User: The target is a DUF1330 domain-containing protein from Sphingomonadales.

Target sequence: MPFLALSRSAASVAALCLTSSFVAMAQPAAAQGDPAPVTVELRKGEVLQVIAPEAREGGLEARRDYYRDVIPIAENYGFRRLGQLDVEQKVVGEFDPGAFIFFSWPSAANAQAFLDRPDLPEIRARRSDGWSELKIFDDLVEEDTTLILDPNKDYSIVVAWFDPANPGDYRRYLEGIEPAVEREGGRFIYKMRNPTLETNANAEVAPGQITFVEWADREGFARVQKTPEYLAHRSYFASGTTRFEFYWLGVTGRDR

Starting minibinder: MEVLNIILKFLPGMSDKIIRDIAKKYLKKLGSEMSEEEMDKILSKMSTKQLKSFAKYLEEQLK

This is the structural model for those sequences.
């Protein structure tokens, strides 16, 4: 039985690590073995920008050129790279992003001033040479928050589109299962509660919420699904959403 | 999955229903306690690409 044929999938992660080489030059060298934890600091009033890039095959040079042209401009408006979580497994998804990358703008006004540059539309038109799909989610940071992304933990992301017929049901779902999530080794670490969505591909309606959960182990969610809290509240996920996406994530370079 | 891939190439509308049926079978093998109706409610929210990703994920969990 060739279950050892499960030794694949690392190639897609490695290819996507090349897309962020310009930001890696500022990181300290890690000791042999596991990478260092990643600290993401967010202050109230900043804009958190989460970018999910699906790299186009053969697009490496175009991605490097785009980063060379755009990043210095964005940095003049206070744009900062905070960290990332790599996609380790797609559970339910429309595309194959290699990572969810965290950036910040000092304010919505800074982000808008960048977007209002007359030269930016021409530059951004080139994104499709480097990425088959690039999704950019922005949300206002409502309170000071520090995330410690731990290479020994598993992370999940759920992107949820709310059903307008059942306002509040998705919140009822999350609140109802939270005690079981915590008991089974999970922790809600961040919720983007009103994100916007921009993409270089077909226009899409923005999701109602993006939720990141940290887990002591990847089997935690399977254990949650057997709890009384989950059984009592799972119907609110179904009634509260019209669409969703789900990925398992991990800190870049971790040994799994 | 060879049969699934062949069916998806020739009968796109039929392939969604087939993928959903396969996903439900896999969920039951993995010990899901969802009813058929609950499973259908969740699976009906998925696009063809999402159904393919979910079925592939479930198949990997069964290995």
């Amino acid at each position: 039985m060739p279950f050892l044929a499960l030794s694949r999938s690392a190639a897609s992660v490695a290819a996507l690590c090349l897309t962020s080489s310009f930001v890696a030059m500022a990181q300290p060298a890690a000791a042999q073995g596991d990478p260092a934890p990643v600290t993401v600091e967010l202050r109230k009033g900043e804009v958190l920008q989460v970018i999910a890039p699906e790299a186009r095959e053969g697009g490496l040079e175009a991605r490097r050129d785009y980063y060379r042209d755009v990043i210095p401009i964005a940095e003049n408006y206070g744009f900062r790279r905070l960290g990332q979580l790599d996609v380790e497994q797609k559970v339910v998804g429309e595309f194959d992003p290699g990572a969810f990358i965290f950036f910040s703008w000092p304010s919505a006004a800074n982000a808008q001033a960048f977007l209002d540059r007359p030269d930016l539309p021409e530059i951004r038109a080139r994104r499709s040479d480097g990425w088959s799909e690039l999704k950019i989610f922005d949300d206002l940071v409502e309170e000071d928050t520090t995330l410690i992304l731990d290479p020994n933990k598993d992370y999940s992301i759920v992107v949820a589109w709310f059903d307008p017929a059942n306002p509040g049901d998705y919140r009822r779902y999350l609140e109802g299962i939270e005690p079981a999530v915590e008991r089974e080794g999970g922790r809600f670490i961040y919720k983007m509660r009103n994100p916007t969505l921009e993409t270089n591909a077909n226009a899409e309606v923005a999701p109602g919420q993006i939720t990141f959960v940290e887990w002591a182990d990847r089997e935690g969610f399977a254990r949650v699904q057997k709890t009384p809290e989950y059984l009592a509240h799972r119907s609110y996920f179904a009634s509260g959403t019209t669409r969703f996406e789900f990925y398992w994530l991990g800190v870049t370079g971790r040994d799994r | 999955m060879e049969v699934l891939n062949i069916i998806l190439k020739f009968l796109p509308g039929m392939s969604d229903k087939i993928i959903r049926d396969i996903a439900k079978k896999y969920l039951k093998k993995l010990g899901s306690e969802m009813s058929e109706e609950e499973m259908d409610k969740i699976l009906s929210k998925m696009s063809t690409k999402q159904l393919k990703s979910f079925a592939k994920y479930l198949e990997e969990q069964l290995k």

Advisor: Every structure and effect on binding here comes from a prediction model, so each is a plausible guess rather than a measurement.

User: What does K41I do in the binder's third helix?

Advisor: It is predicted to be helpful. The starting design cannot be placed reliably on the target, whereas this variant can, with I41 just grazing the target's A238. A nonpolar side chain may suit that spot better than a charged one, though so light a contact hardly explains the gain. This becomes the best design so far.

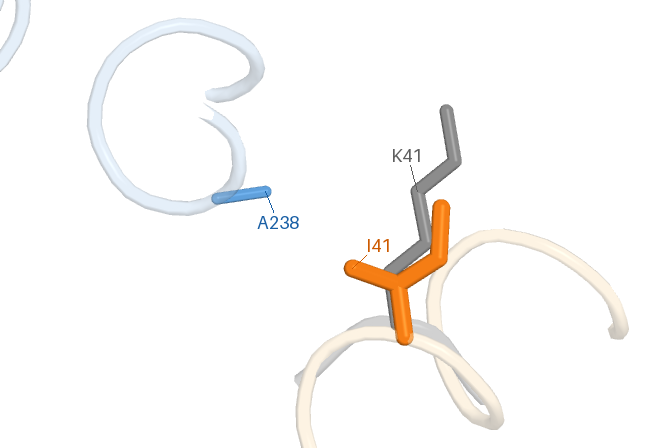
K41I near the target's A238, with the old side chain in gray, the new one in orange and target residues in blue. Throughout, dashed lines are the polar contacts of just the one model drawn; the description keeps to bonds found in a majority of the models.

User: What about M46Q, in the loop after that helix?

Advisor: Predicted binding is greatly reduced. M46 rests against the target's V92 and F244, and with glutamine the binder's position becomes uncertain. The two side chains are similar in length, so the likely problem is a polar amide on a hydrophobic patch. M46 stays.

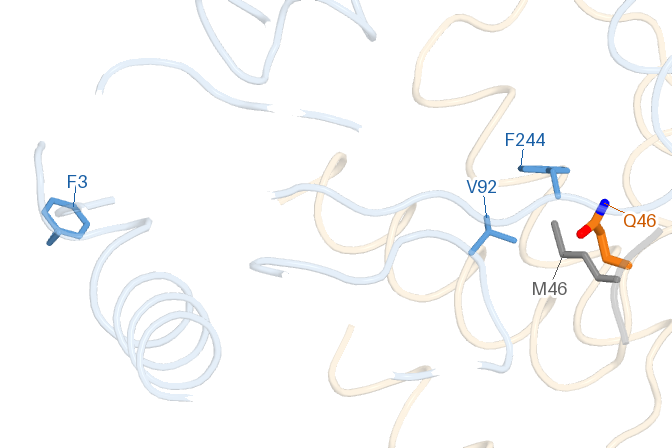
M46Q with the target's F3, V92 and F244.

User: And L30R, in the second helix?

Advisor: The swap is predicted to be harmless, with no real gain either. L30 only brushes the target's L6, and arginine finds no lasting partner, which suggests a position outside the main interface. The swap is not carried forward.

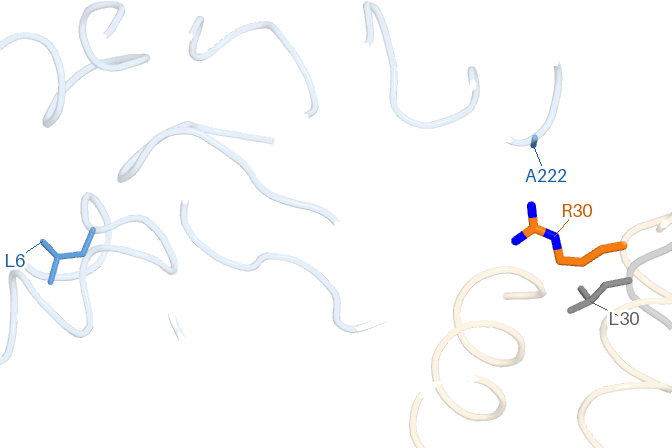
L30R with the target's L6 and A222.

User: How does I42F fare in the third helix?

Advisor: It ranks worse than the best design so far. I42 nestles among the target's F3, F237, A238 and F244, and the variant has no dependable placement. Phenylalanine is also hydrophobic, but its broad, rigid ring may not fit a space already lined with aromatics. I42 is retained.

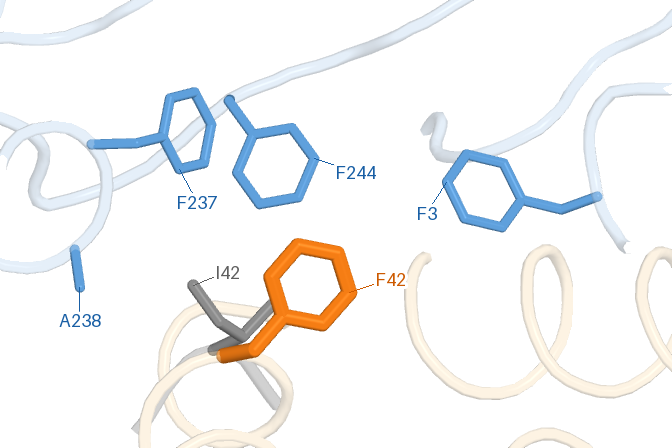
I42F with the target's F3, F237, A238 and F244.

User: What happens with Y57S, in the fourth helix?

Advisor: The modelled interaction gets much weaker. Y57 lies against Q89 and V91 on a target strand, and with serine the model no longer settles on a binding arrangement. Serine keeps a hydroxyl but presumably cannot replace the surface covered by the ring, so Y57 stays.

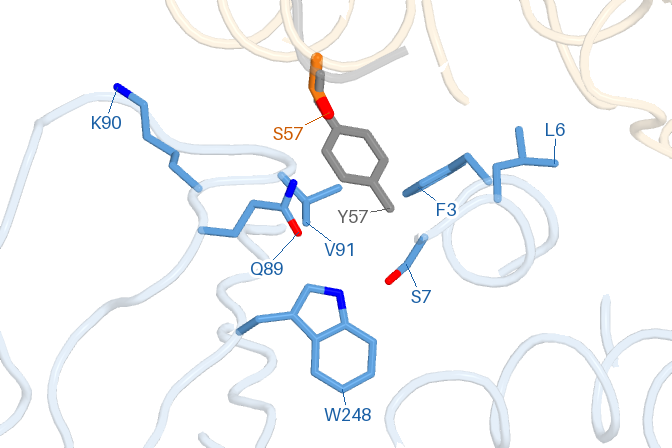
Y57S, overlaid on the earlier design's pose, with target residues including Q89, K90, V91 and W248.

User: What about S53K, one turn earlier in that helix?

Advisor: It is predicted to impair binding severely. S53 touches the target's K90 and hydrogen-bonds to the backbone of V91 and G93. With lysine, the binder cannot be positioned with any certainty. A long side chain probably crowds this close approach, and its charge may also repel K90. The swap is dropped.

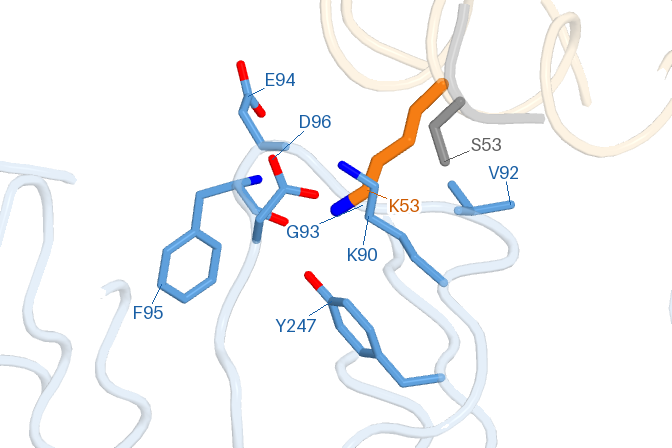
S53K, overlaid on the earlier design's pose, with target residues including K90, V92, G93 and E94.

User: And a smaller residue there, S53V?

Advisor: This variant ranks worse, though the drop is smaller than with lysine. Its placement is again unreliable. Valine has no hydroxyl to offer the target backbone at V91 and G93, and its branch adds bulk beside the helix. Either could matter, and S53 remains.

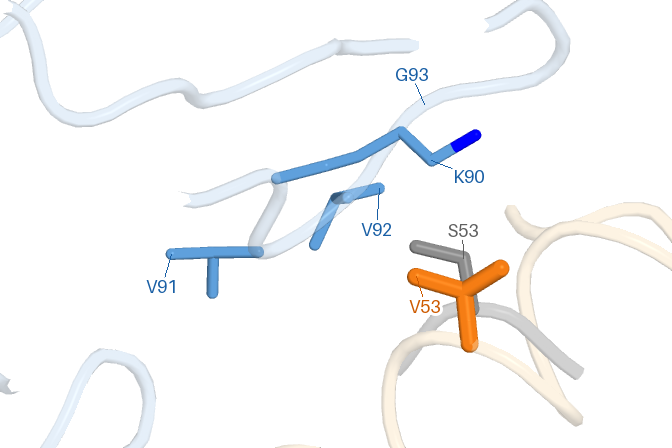
S53V with the target's K90, V91, V92 and G93.

User: What does K49L do, near the start of the fourth helix?

Advisor: Predicted binding is reduced. Both lysine and leucine lean on the target's E94, so the contacts alone don't explain the loss. A positive side chain is plausibly a better neighbour for that glutamate than a purely nonpolar one. K49 is kept.

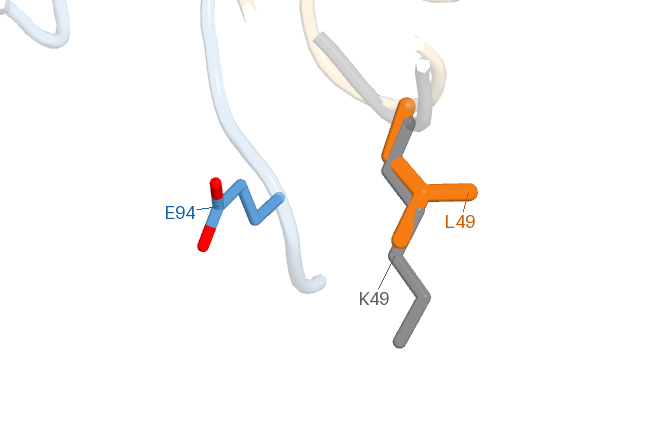
K49L with the target's E94.

User: What if the charge is reversed with E38K, in the third helix?

Advisor: That is predicted to be very harmful. E38 forms a salt bridge with R234 on a target helix, and the variant loses any well-defined position. Lysine would put a positive charge beside the arginine, probably turning attraction into repulsion. E38 stays.

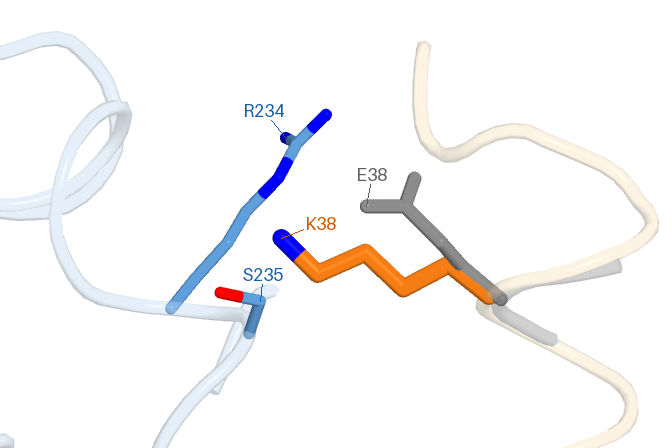
E38K, overlaid on the earlier design's pose, with the target's R234 and S235.

User: How about E33D, in the loop before that helix?

Advisor: Predicted binding is improved. E33 makes only glancing contact with the target's K226, L231 and R234, while D33 forms a salt bridge with R234. The charge is the same, so the shorter side chain seems to position it better. The best design so far now carries K41I and E33D.

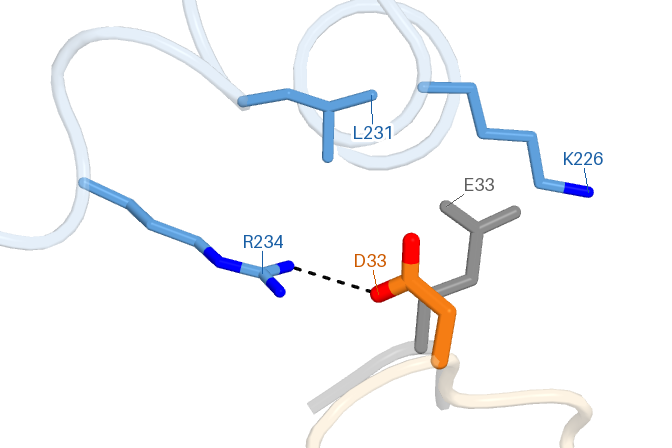
E33D with the target's K226, L231 and R234.

User: What does Q50S do in the fourth helix?

Advisor: The modelled interaction gets much stronger. Q50 lies across the target's V92, G93 and E94 and hydrogen-bonds to the backbone of F244. Serine gives up that arrangement and instead hydrogen-bonds to E94 and the backbone of G93. Elsewhere, the binder's I41 now sits firmly against the target's A238, so the smaller residue may let the whole binder seat more snugly. Q50S joins the best design so far.

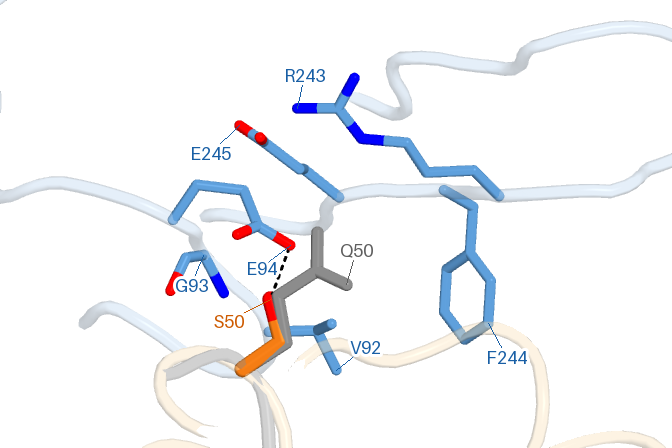
Q50S with the target's V92, G93, E94, R243, F244 and E245.

User: And S47F, in the loop leading into that helix?

Advisor: It ranks far worse. S47 hydrogen-bonds to the target's E94, and with phenylalanine no trustworthy arrangement emerges. The ring cannot make that bond and is probably too bulky and nonpolar for the spot. S47 is kept.

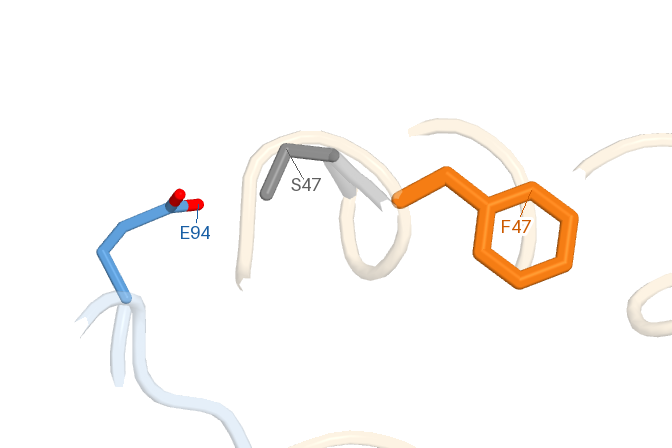
S47F, overlaid on the earlier design's pose, with the target's E94.

User: Returning to position 50, what about S50E?

Advisor: Predicted binding is sharply reduced. Glutamate touches the target's V92, G93 and E94, as glutamine did, but loses serine's hydrogen bonds and brings a negative charge close to E94 and E245. The binder's I41 and K45 also lose their close fit against A238 and T241, respectively. Repulsion and extra length probably both contribute, and S50 stays.

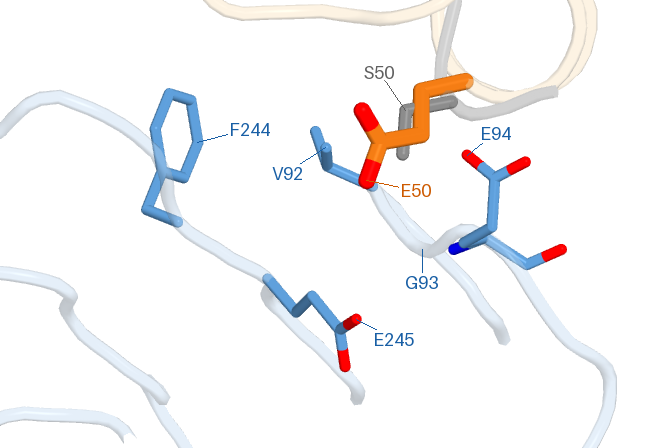
S50E with the target's V92, G93, E94, F244 and E245.

User: How does M46V fare, with a hydrophobic replacement at that loop position?

Advisor: It is predicted to be very harmful. Valine still meets the target's V92 and F244, but the surrounding contacts rearrange. The binder's K45 gains a backbone hydrogen bond with F244, while S47 and S50 press against E94 and G93. However, S50 loses its bond to E94, and S53 loses both its contact with K90 and its bond to the V91 backbone.

Together with M46Q, this suggests the site needs methionine's reach and flexibility as well as its nonpolar character. M46 remains.

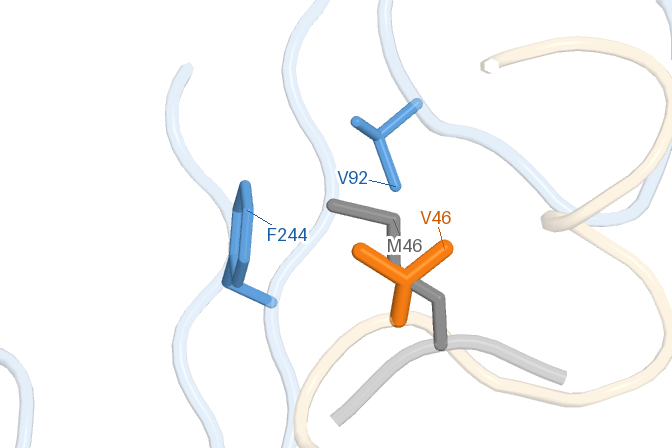
M46V with the target's V92 and F244.

User: What about I41L?

Advisor: Predicted binding is essentially unchanged. Leucine rests on the target's A238 just as isoleucine does, so this spot appears to accept either shape of medium-sized hydrophobic side chain. The best design so far keeps I41.

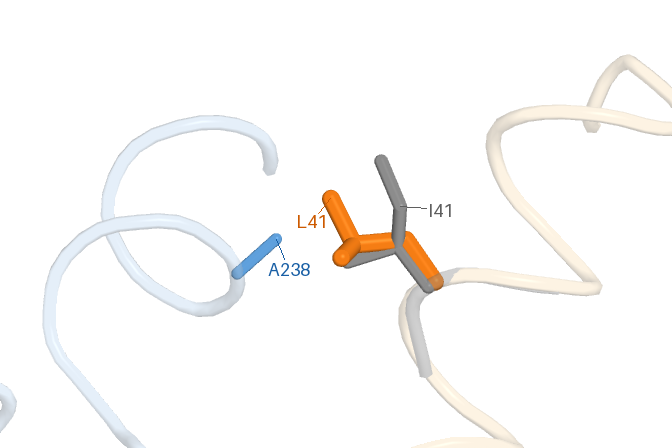
I41L with the target's A238.

User: What happens with S53T, which keeps the hydroxyl?

Advisor: The modelled interaction gets weaker. Threonine still touches the target's K90 and bonds to the G93 backbone, but the bond to V91 disappears and the binder shifts. The binder's S50 also loses its hydrogen bond to E94, and F54 its backbone bond to V91. Even one extra methyl group seems too much here, so the swap is not kept.

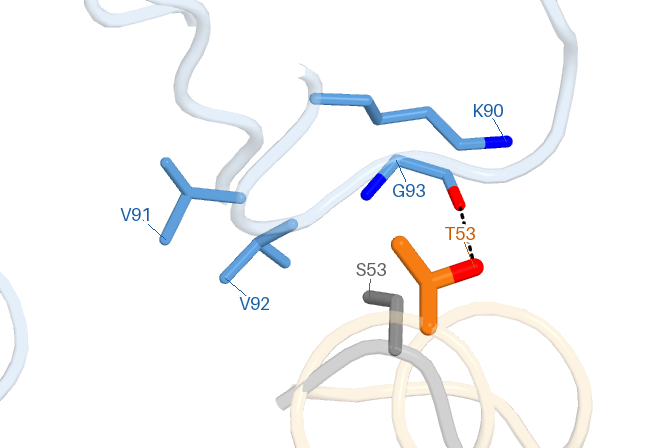
S53T with the target's K90, V91, V92 and G93.

User: And S53Q?

Advisor: It is predicted to impair binding. Glutamine stays against the target's K90 but makes neither of serine's hydrogen bonds. The binder's K49 gains a bond to the E94 backbone, while F54 loses its backbone bond to V91. All four replacements for S53 are larger and all rank worse, which points to a tight space suited to a small hydroxyl. S53 stays.

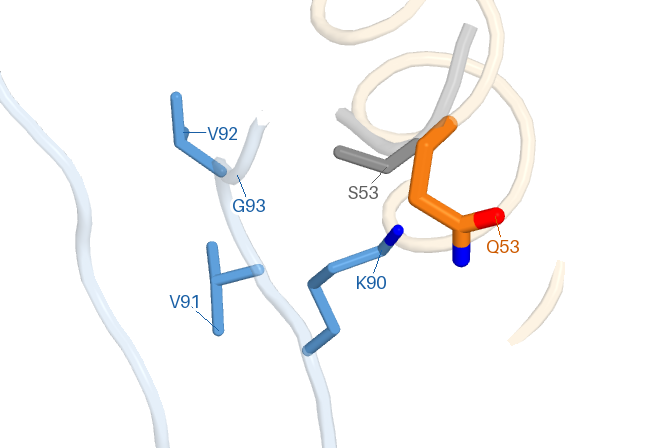
S53Q with the target's K90, V91, V92 and G93.

User: Which design is best overall?

Advisor: The one combining E33D, K41I and Q50S. It ranks far better than the start, and its interface is predicted with confidence.

Final sequence: MEVLNIILKFLPGMSDKIIRDIAKKYLKKLGSDMSEEEMDIILSKMSTKSLKSFAKYLEEQLK

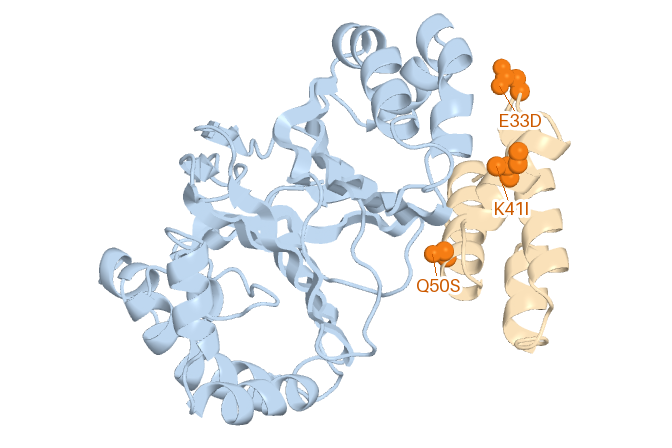
The whole final complex, with the target in pale blue, the binder in pale orange and side chains that differ from the start as orange spheres.

User: What does this target want from a binder?

Advisor: The predictions favor a closely fitted hydrophobic centre. The binder's I42 meets the target's F237, A238 and F244, M46 meets V92 and F244, and isoleucine or leucine at 41 covers A238. The binder's F54 and Y57 lay aromatic rings along the target strand at Q89, V91 and V92. K45 hydrogen-bonds to the backbone of A238 and T241, although neither it nor F54 is tested by a swap.

Along the target's stretch from V91 to E94, the predictions favor small hydrogen-bonding side chains, with serines at binder positions 47, 50 and 53. They also favor complementary charges, with the binder's D33 and E38 pairing with R234, and its K49 beside E94.

They argue against enlarging those serines, placing like charges at 38 or 50, and putting leucine at 49. They also disfavor phenylalanine at 42, a polar or short branched residue at 46, and trading the ring at 57 for a small side chain.